# Exploring a nanobody's interface with a bacterial UTRA domain-containing protein

The nanobody covers a surface of this bacterial UTRA domain-containing protein where a largely hydrophobic strand lies among helices and loops bearing charged side chains. All structures here are computed, and every shift in binding is a prediction, not a measurement.

Target sequence: MHKIDPNRTDLIEEFDAKPDGPHSHELALALNRLRIGPLKERFIVVCTKPRREWAVARMPLERGQPLDFIEGAVFDNADDASRKVFRLRWHAVTGQEVA

Starting nanobody: EVQLVESGGGLVQPGGSLRLSCAASGFTFSSYHMHWVRQAPGKGLEWIGRIEYSGSIYYAPSLKSLVTISRDNSKNTLYLQMNSLRAEDTATYYCVRERDSPAGFILLHWGQGTTVTVSS

Backbone model:
């Protein structure tokens, strides 16, 4: 529960299939763990154009610094933005990249 | 249908304090996590903090000692108290409703913003 097994790629597949759920109990626990990642690797999705554009950004640590929007992480729907955030959080917590 | 209307902005001197309000309508306010975000002129968006529907509050670490987020579910209103204001706090301040999603931190519905100018 407190540590994510990087080999559990089935959780990634479940999330990709239904980003908004309903989710299995195990995926729900993983999502809670992933949401609270390292301070330098915390992510947010911003709807930059209603129904048209969704961008993923890293939250900076310093006052006055804007969101650090991640190059290439701009999507035409919220689900793909959520899938990208899931992958970024997975990497930040487990150290492994996901395709 | 979802409406978020910020108010309370204006001109304030350095060192001053200001409380912003956000009136929410068109949804069940008490069921949603809410955020404050600001944008200085010519700059990008800066996240200030998040208040959960349960009352838990998270702040940008650099602003934690300077701001207080609160909500009054009986008035459908979100608040931002800001203290010890400086020129770099000059910005448009936005009230934002988080999308109802298990992933969290998806900023979907934005208010029009209220402008705070800190100037002597």
């Amino acid at each position: 529960m407190h540590k994510i097994d990087p080999n559990r790629t089935d959780l990634i597949e479940e999330f990709d299939a239904k980003p908004d759920g309903p989710h299995s109990h195990e995926l729900a626990l993983a999502l809670n763990r992933l949401r609270i990642g390292p301070l330098k690797e915390r992510f947010i999705v911003v709807c930059t154009k209603p129904r048209r554009e969704w961008a993923v950004a890293r939250m900076p640590l310093e006052r006055g610094q804007p969101l650090d929007f991640i190059e290439g992480a701009v999507f035409d729907n919220a689900d793909d933005a959520s899938r990208k955030v899931f992958r970024l959080r997975w990497h930040a917590v487990t150290g492994q990249e996901v395709a | 249908e979802v409406q978020l209307v910020e108010s309370g902005g204006g001109l304030v001197q350095p060192g001053g304090s200001l409380r912003l309000s956000c009136a929410a309508s068109g949804f069940t306010f008490s069921s949603y996590h809410m955020h404050w975000v600001r944008q200085a002129p010519g700059k990008g968006l800066e996240w200030i903090g998040r208040i959960e529907y349960s009352g838990s509050i998270y702040y940008a670490p650099s602003l934690k000692s300077l701001v207080t987020i609160s909500r009054d579910n009986s008035k459908n209103t979100l608040y931002l108290q800001m203290n010890s204001l400086r020129a770099e706090d000059t910005a448009t301040y936005y009230c934002v409703r988080e999308r109802d999603s298990p992933a969290g931190f998806i900023l979907l519905h934005w208010g029009q913003g209220t402008t705070v100018t800190v100037s002597s």

Residues are numbered sequentially along each chain, not by an antibody scheme. In the starting model, the binder's CDR3 loop pairs with the backbone of target V45 and C47, while its framework meets target I44 and the loop from M59 to L67. Each candidate makes one change to the baseline, the best design so far.

## 1. I57T

What happens when I57 in the binder's CDR2 becomes threonine?

Predicted binding stays about the same. Neither side chain keeps a steady contact with the target, which probably explains the indifference. The starting design remains the baseline.

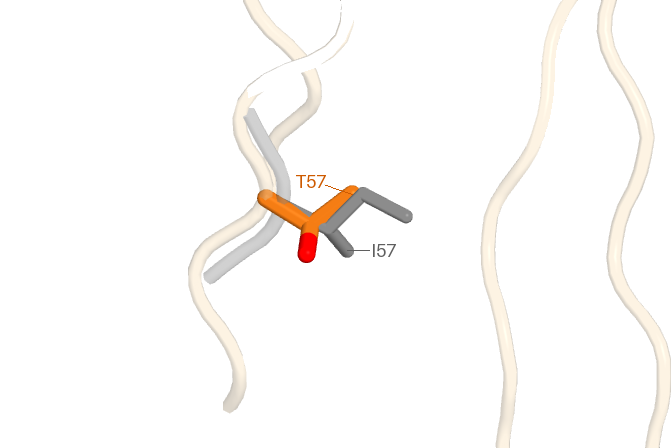
I57T, with the old side chain gray and the new one orange; target residues, blue in close-ups, are too distant to appear here. Each close-up shows one of several predicted models, with close polar atoms joined by dashes; the description keeps to bonds found in a majority of the models.

## 2. S101L

How does leucine fare in place of the binder's S101, in CDR3?

The calculation disfavors it. Serine hydrogen-bonds to target D20, whereas the leucine candidate cannot be placed reliably on the target. A bulky hydrophobic group may be a poor neighbor for that acid. S101 stays.

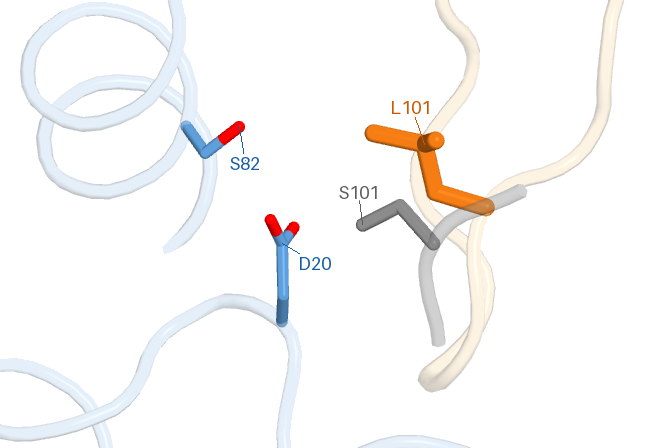
S101L beside target D20 and S82.

## 3. R50Y

What follows from exchanging R50 in the binder's CDR2 for tyrosine?

A predicted loss follows. R50 lies near target R35, so removing its positive charge might have seemed helpful, yet the tyrosine candidate has no dependable bound model. The contacts do not explain this result, and R50 is retained.

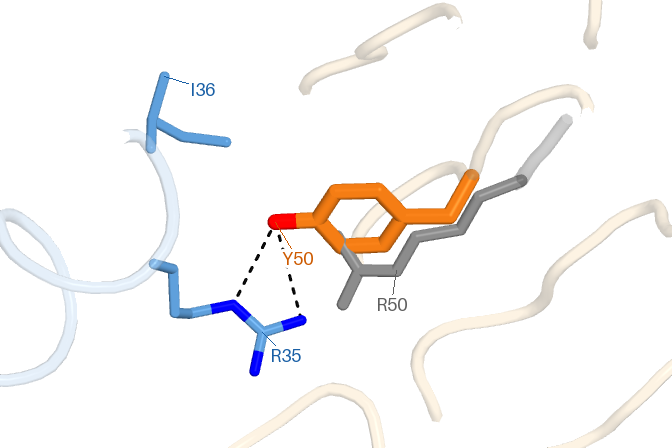
R50Y near target R35 and I36.

## 4. L107M

How does methionine compare with the binder's L107, in CDR3?

It is disfavored. Leucine rests against target I44 while its backbone hydrogen-bonds to V45 and C47; with methionine, the binding arrangement is uncertain. Both are hydrophobic, so leucine's branched shape may matter. The change is dropped.

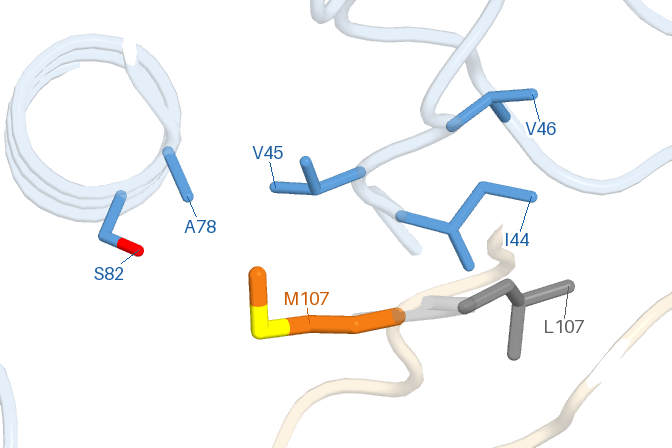
L107M with target I44, V45, V46, A78 and S82.

## 5. F105A

What does trimming the binder's F105 to alanine do?

It brings a predicted loss. This CDR3 phenylalanine lies against target I44 and M59 and pairs with the backbone of V45. The alanine candidate yields no trustworthy pose, suggesting that the ring helps seat the loop on this hydrophobic patch. F105 is kept.

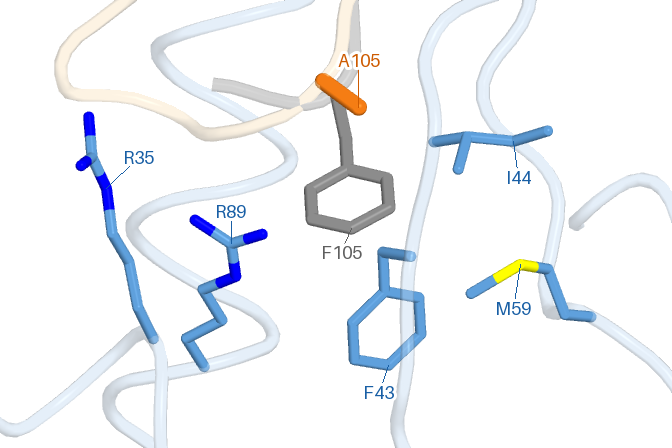
F105A among target R35, F43, I44, M59 and R89.

## 6. L108I

What happens if L108 in the binder's CDR3 becomes its isomer, isoleucine?

The calculation disfavors the swap. Leucine touches target C47 and W54, but the isoleucine candidate's placement is unresolved. Branching next to the backbone may fit poorly here. The baseline is unchanged.

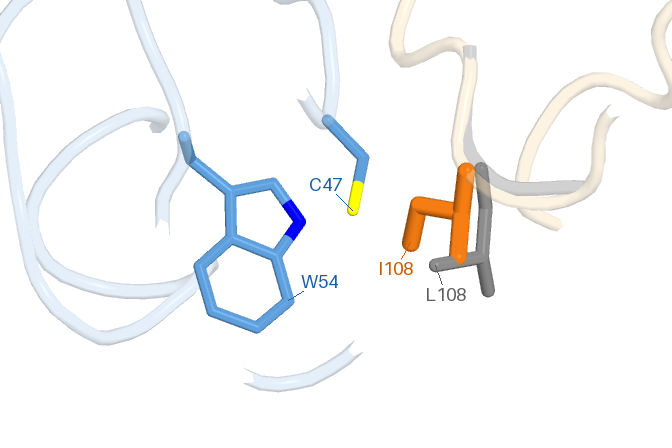
L108I next to target C47 and W54.

## 7. G104A

What is the effect of adding a methyl group to the binder's G104?

There is little predicted difference. This CDR3 glycine only grazes target R89. Alanine reaches target V85, while binder F105 loses contact with target M59, and the two effects may offset each other. Glycine stays.

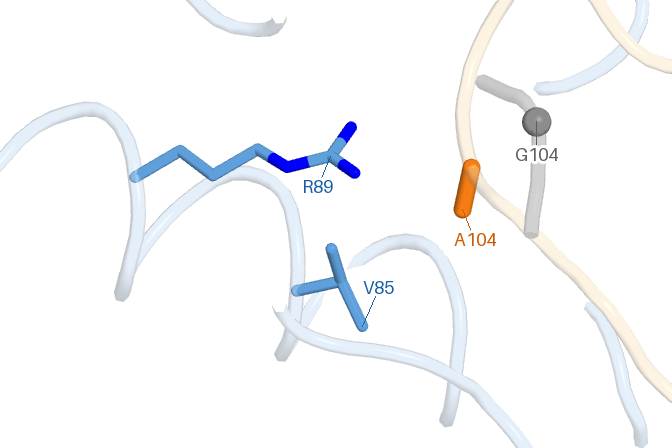
G104A with target V85 and R89.

## 8. L107E

How does the design respond to glutamate in place of binder L107?

The result is a predicted loss. Leucine's packing on target I44 and its backbone bonds to the strand give way to a complex that cannot be modelled with confidence. A charge is probably costly against this nonpolar surface, and the candidate is set aside.

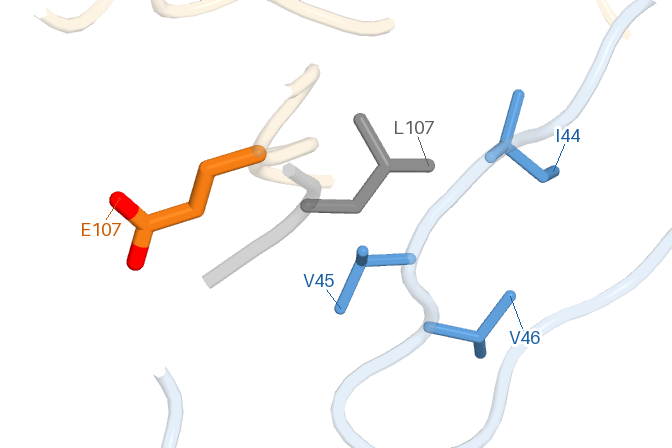
L107E against target I44, V45 and V46.

## 9. A103V

What comes of enlarging A103 in the binder's CDR3 to valine?

A large predicted gain results. Valine keeps the backbone hydrogen bond to target R89 and adds contact with target F15. Binder G104 also gains a backbone bond to R89, while binder L66 leaves target R63. A compact side chain slightly larger than alanine may seat the loop better, though the gain cannot be assigned to any one contact. A103V enters the baseline.

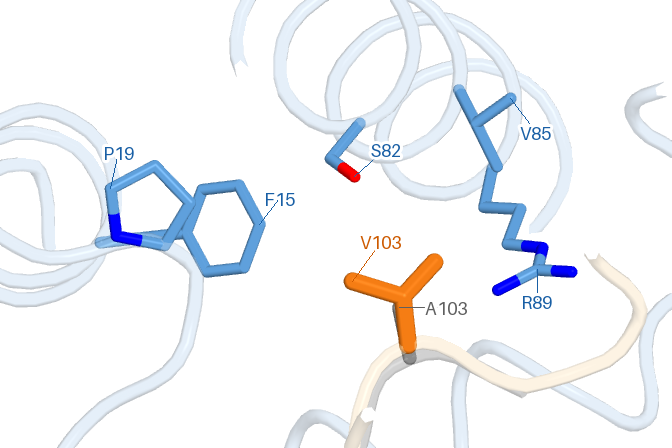
A103V among target F15, P19, S82, V85 and R89.

## 10. L108E

With V103 in place, how does glutamate fare at the binder's L108?

The calculation favors it. Leucine's packing against target C47 and W54 is replaced by a hydrogen bond to W54. Tryptophan's ring NH can donate to a carboxylate, which plausibly makes glutamate the better partner. The baseline becomes A103V/L108E.

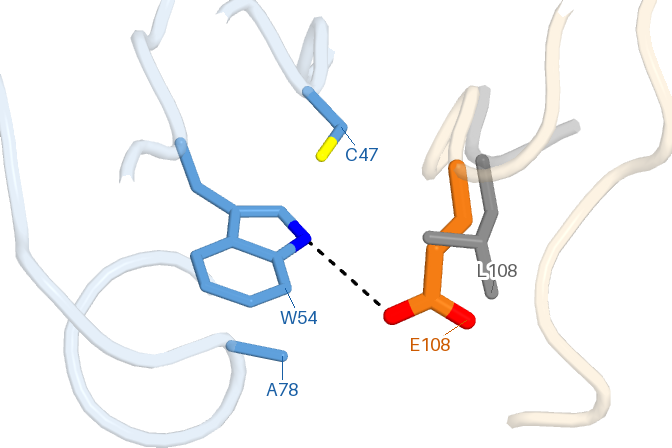
L108E with target C47, W54 and A78.

## 11. V103S

What happens when the binder's V103 becomes serine?

The prediction is essentially level. Serine retains the backbone bond to target R89 but not the contact with F15. Binder G104 also loses its bond to R89, and F105 its contact with target M59. These contacts therefore seem dispensable in this background, and compact size may matter more than hydrophobicity. V103 remains.

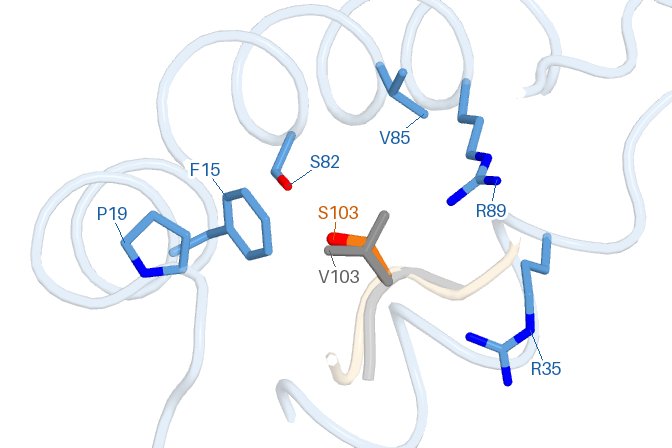
V103S with target F15, P19, R35, S82, V85 and R89.

## 12. G104I

How does isoleucine perform in place of the binder's G104?

It produces a large predicted loss. Glycine's backbone bond to target R89 gives way to packing on I44, V45 and V85, and binder V103 reaches target L31. However, binder R99, S101 and F105 lose their respective contacts with target A78, D20 and M59. Since alanine is tolerated in the starting design, the extra bulk probably displaces the loop. G104 is retained.

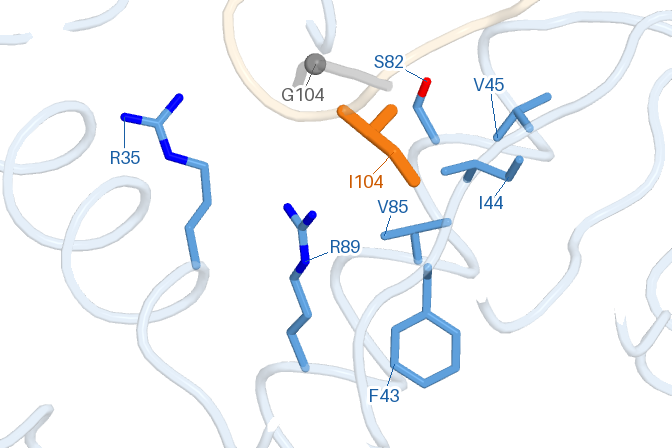
G104I amid target residues including I44, V45, V85 and R89.

## 13. L107G

What does replacing the binder's L107 with glycine do?

The calculation strongly disfavors it, and no reliable bound arrangement emerges. Glycine could in principle keep the backbone bonds to target V45 and C47, but it has no side chain to cover I44, and its flexibility may loosen the pairing. Leucine stays.

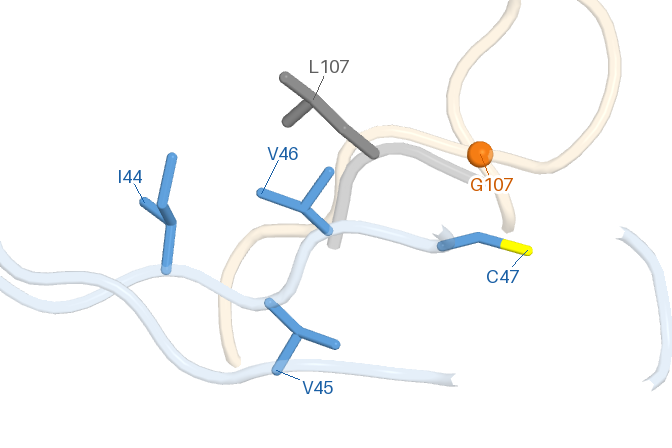
L107G along target I44, V45, V46 and C47.

## 14. R99P

What follows when R99 in the binder's CDR3 becomes proline?

Predicted binding hardly moves. Arginine forms a salt bridge with target D20 and touches A78, whereas proline has no lasting contact. The bond from binder S101 to D20 and the contact from binder W110 to target V46 also disappear, while binder S62 and L107 pick up target E62 and V46, respectively. The salt bridge appears nonessential, but the baseline keeps R99.

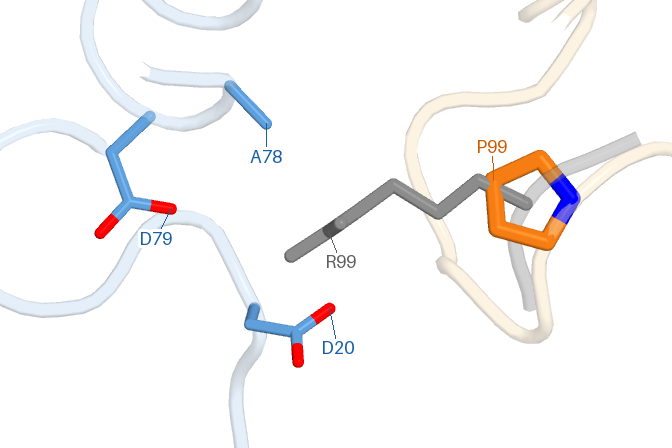
R99P near target D20, A78 and D79.

## 15. L107E

How does glutamate at binder position 107 fare in the A103V/L108E background?

Here it gives a large predicted loss. Glutamate merely brushes target C47, without leucine's packing on I44 or its backbone bonds to the strand. Elsewhere, binder S62 meets target E62, binder E88 forms a salt bridge with target R63, and binder R50 approaches the like-charged target R35. The lost strand pairing probably outweighs any benefit from these shifts. The baseline stands.

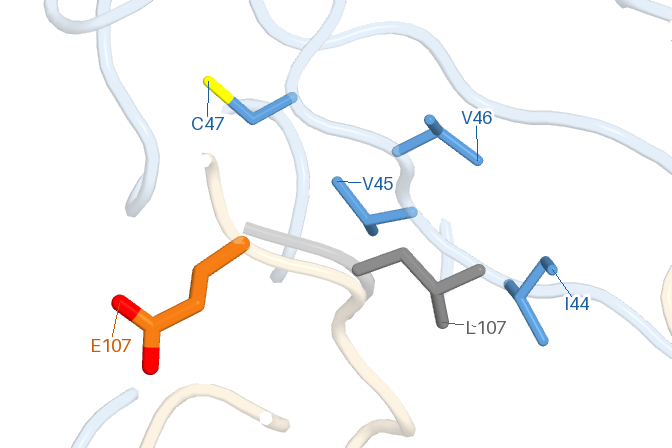
L107E beside target I44, V45, V46 and C47.

## 16. V103H

What is the effect of histidine in place of the binder's V103?

It is heavily disfavored by the calculation. Histidine still touches target F15 and adds S82, but binder residues 103 and 104 both lose their backbone bonds to target R89, and F105 parts from target M59. Given that serine is tolerated, the ring seems too large for the loop to settle against R89. Valine is kept.

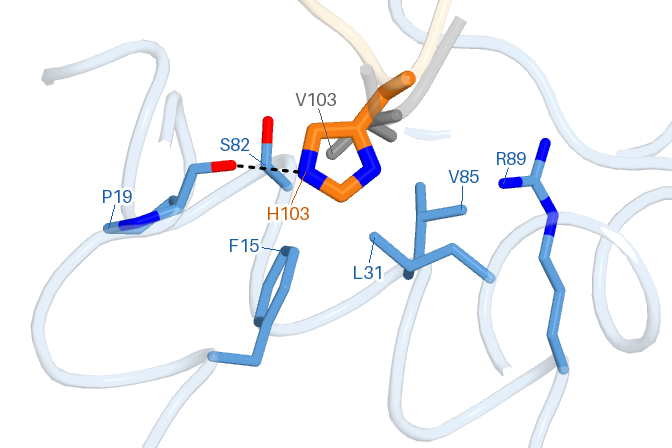
V103H among target F15, P19, L31, S82, V85 and R89.

## 17. I106H

How does histidine compare with I106 in the binder's CDR3?

This candidate shows a predicted loss. Histidine preserves the contact with target V45, adds W54 and A78, and hydrogen-bonds to W54, while binder R99 loses A78. The added contacts do not explain the outcome, though partly burying a polar ring may carry a cost. I106 stays.

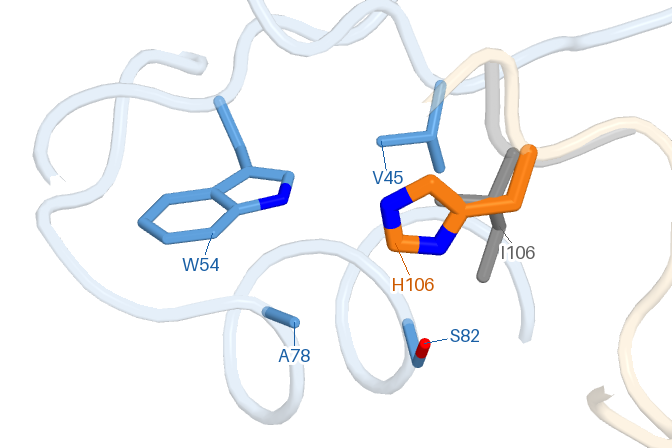
I106H with target V45, W54, A78 and S82.

## 18. P102R

What happens if P102 in the binder's CDR3 becomes arginine?

The calculation has no clear preference. Both residues touch target H23 and L31 and make a backbone hydrogen bond to R35. Arginine trades contact with target D20 for A28, and binder S101 loses its bond to D20. The shared contacts may be enough to hold the loop. P102 remains in the baseline.

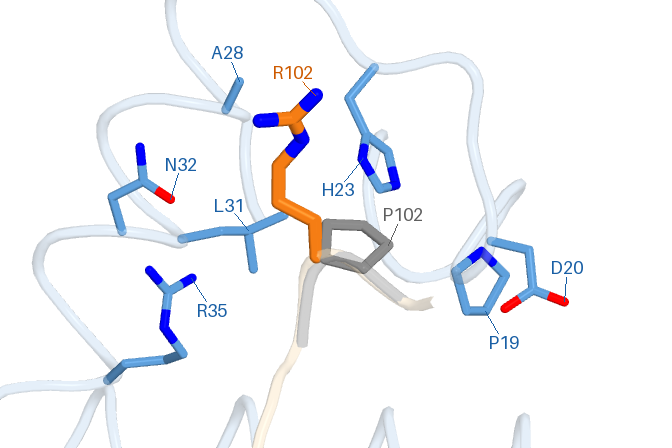
P102R with target residues including D20, H23, A28, L31 and R35.

## 19. R99E

What does reversing the charge of the binder's R99 with glutamate do?

It leads to a predicted loss. Arginine's contacts with target D20 and A78 vanish, and glutamate makes no steady ones. Binder V103 gains target S82, but binder S101, G104 and L107 lose their respective links to target D20, R89 and I44. Because proline is tolerated, repulsion from target D20 and D79 is a likelier cause than the missing salt bridge. R99 is retained.

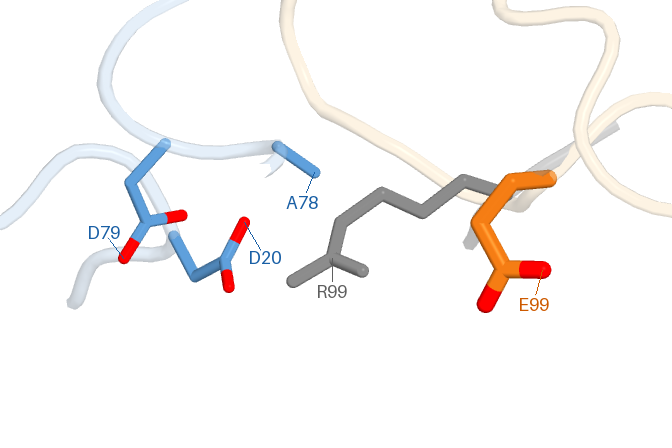
R99E near target D20, A78 and D79.

## The resulting design and what the target wants

The best design overall is A103V/L108E, a large predicted gain over the start, with a confidently modelled interface.

Final nanobody: EVQLVESGGGLVQPGGSLRLSCAASGFTFSSYHMHWVRQAPGKGLEWIGRIEYSGSIYYAPSLKSLVTISRDNSKNTLYLQMNSLRAEDTATYYCVRERDSPVGFILEHWGQGTTVTVSS

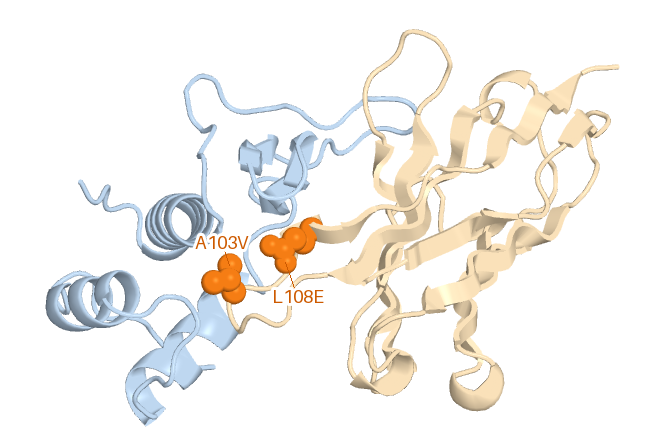
The final complex, with the target pale blue, the binder pale orange and the side chains changed by A103V/L108E as orange spheres.

The predictions favor a CDR3 that pairs with the backbone of target V45 and C47 and covers the strand with hydrophobic side chains: binder F105 against target I44 and M59, I106 against V45, and L107 against I44. Next to this stretch, they prefer glutamate at binder position 108, hydrogen-bonded to target W54. Near target R89 they favor compact residues, with valine or serine at 103 and glycine, or possibly alanine, at 104. The framework also contacts the target loop around R63, but no candidate tests those binder positions.

Binder positions 57, 99 and 102 allow some variation in the calculations, while R50 and S101 are preferred to the single alternative tried at each. The changes to avoid, as predicted, are bulk at 103 or 104, removal of the ring at 105, histidine at 106, methionine, glycine or glutamate at 107, isoleucine at 108, and a negative charge at 99.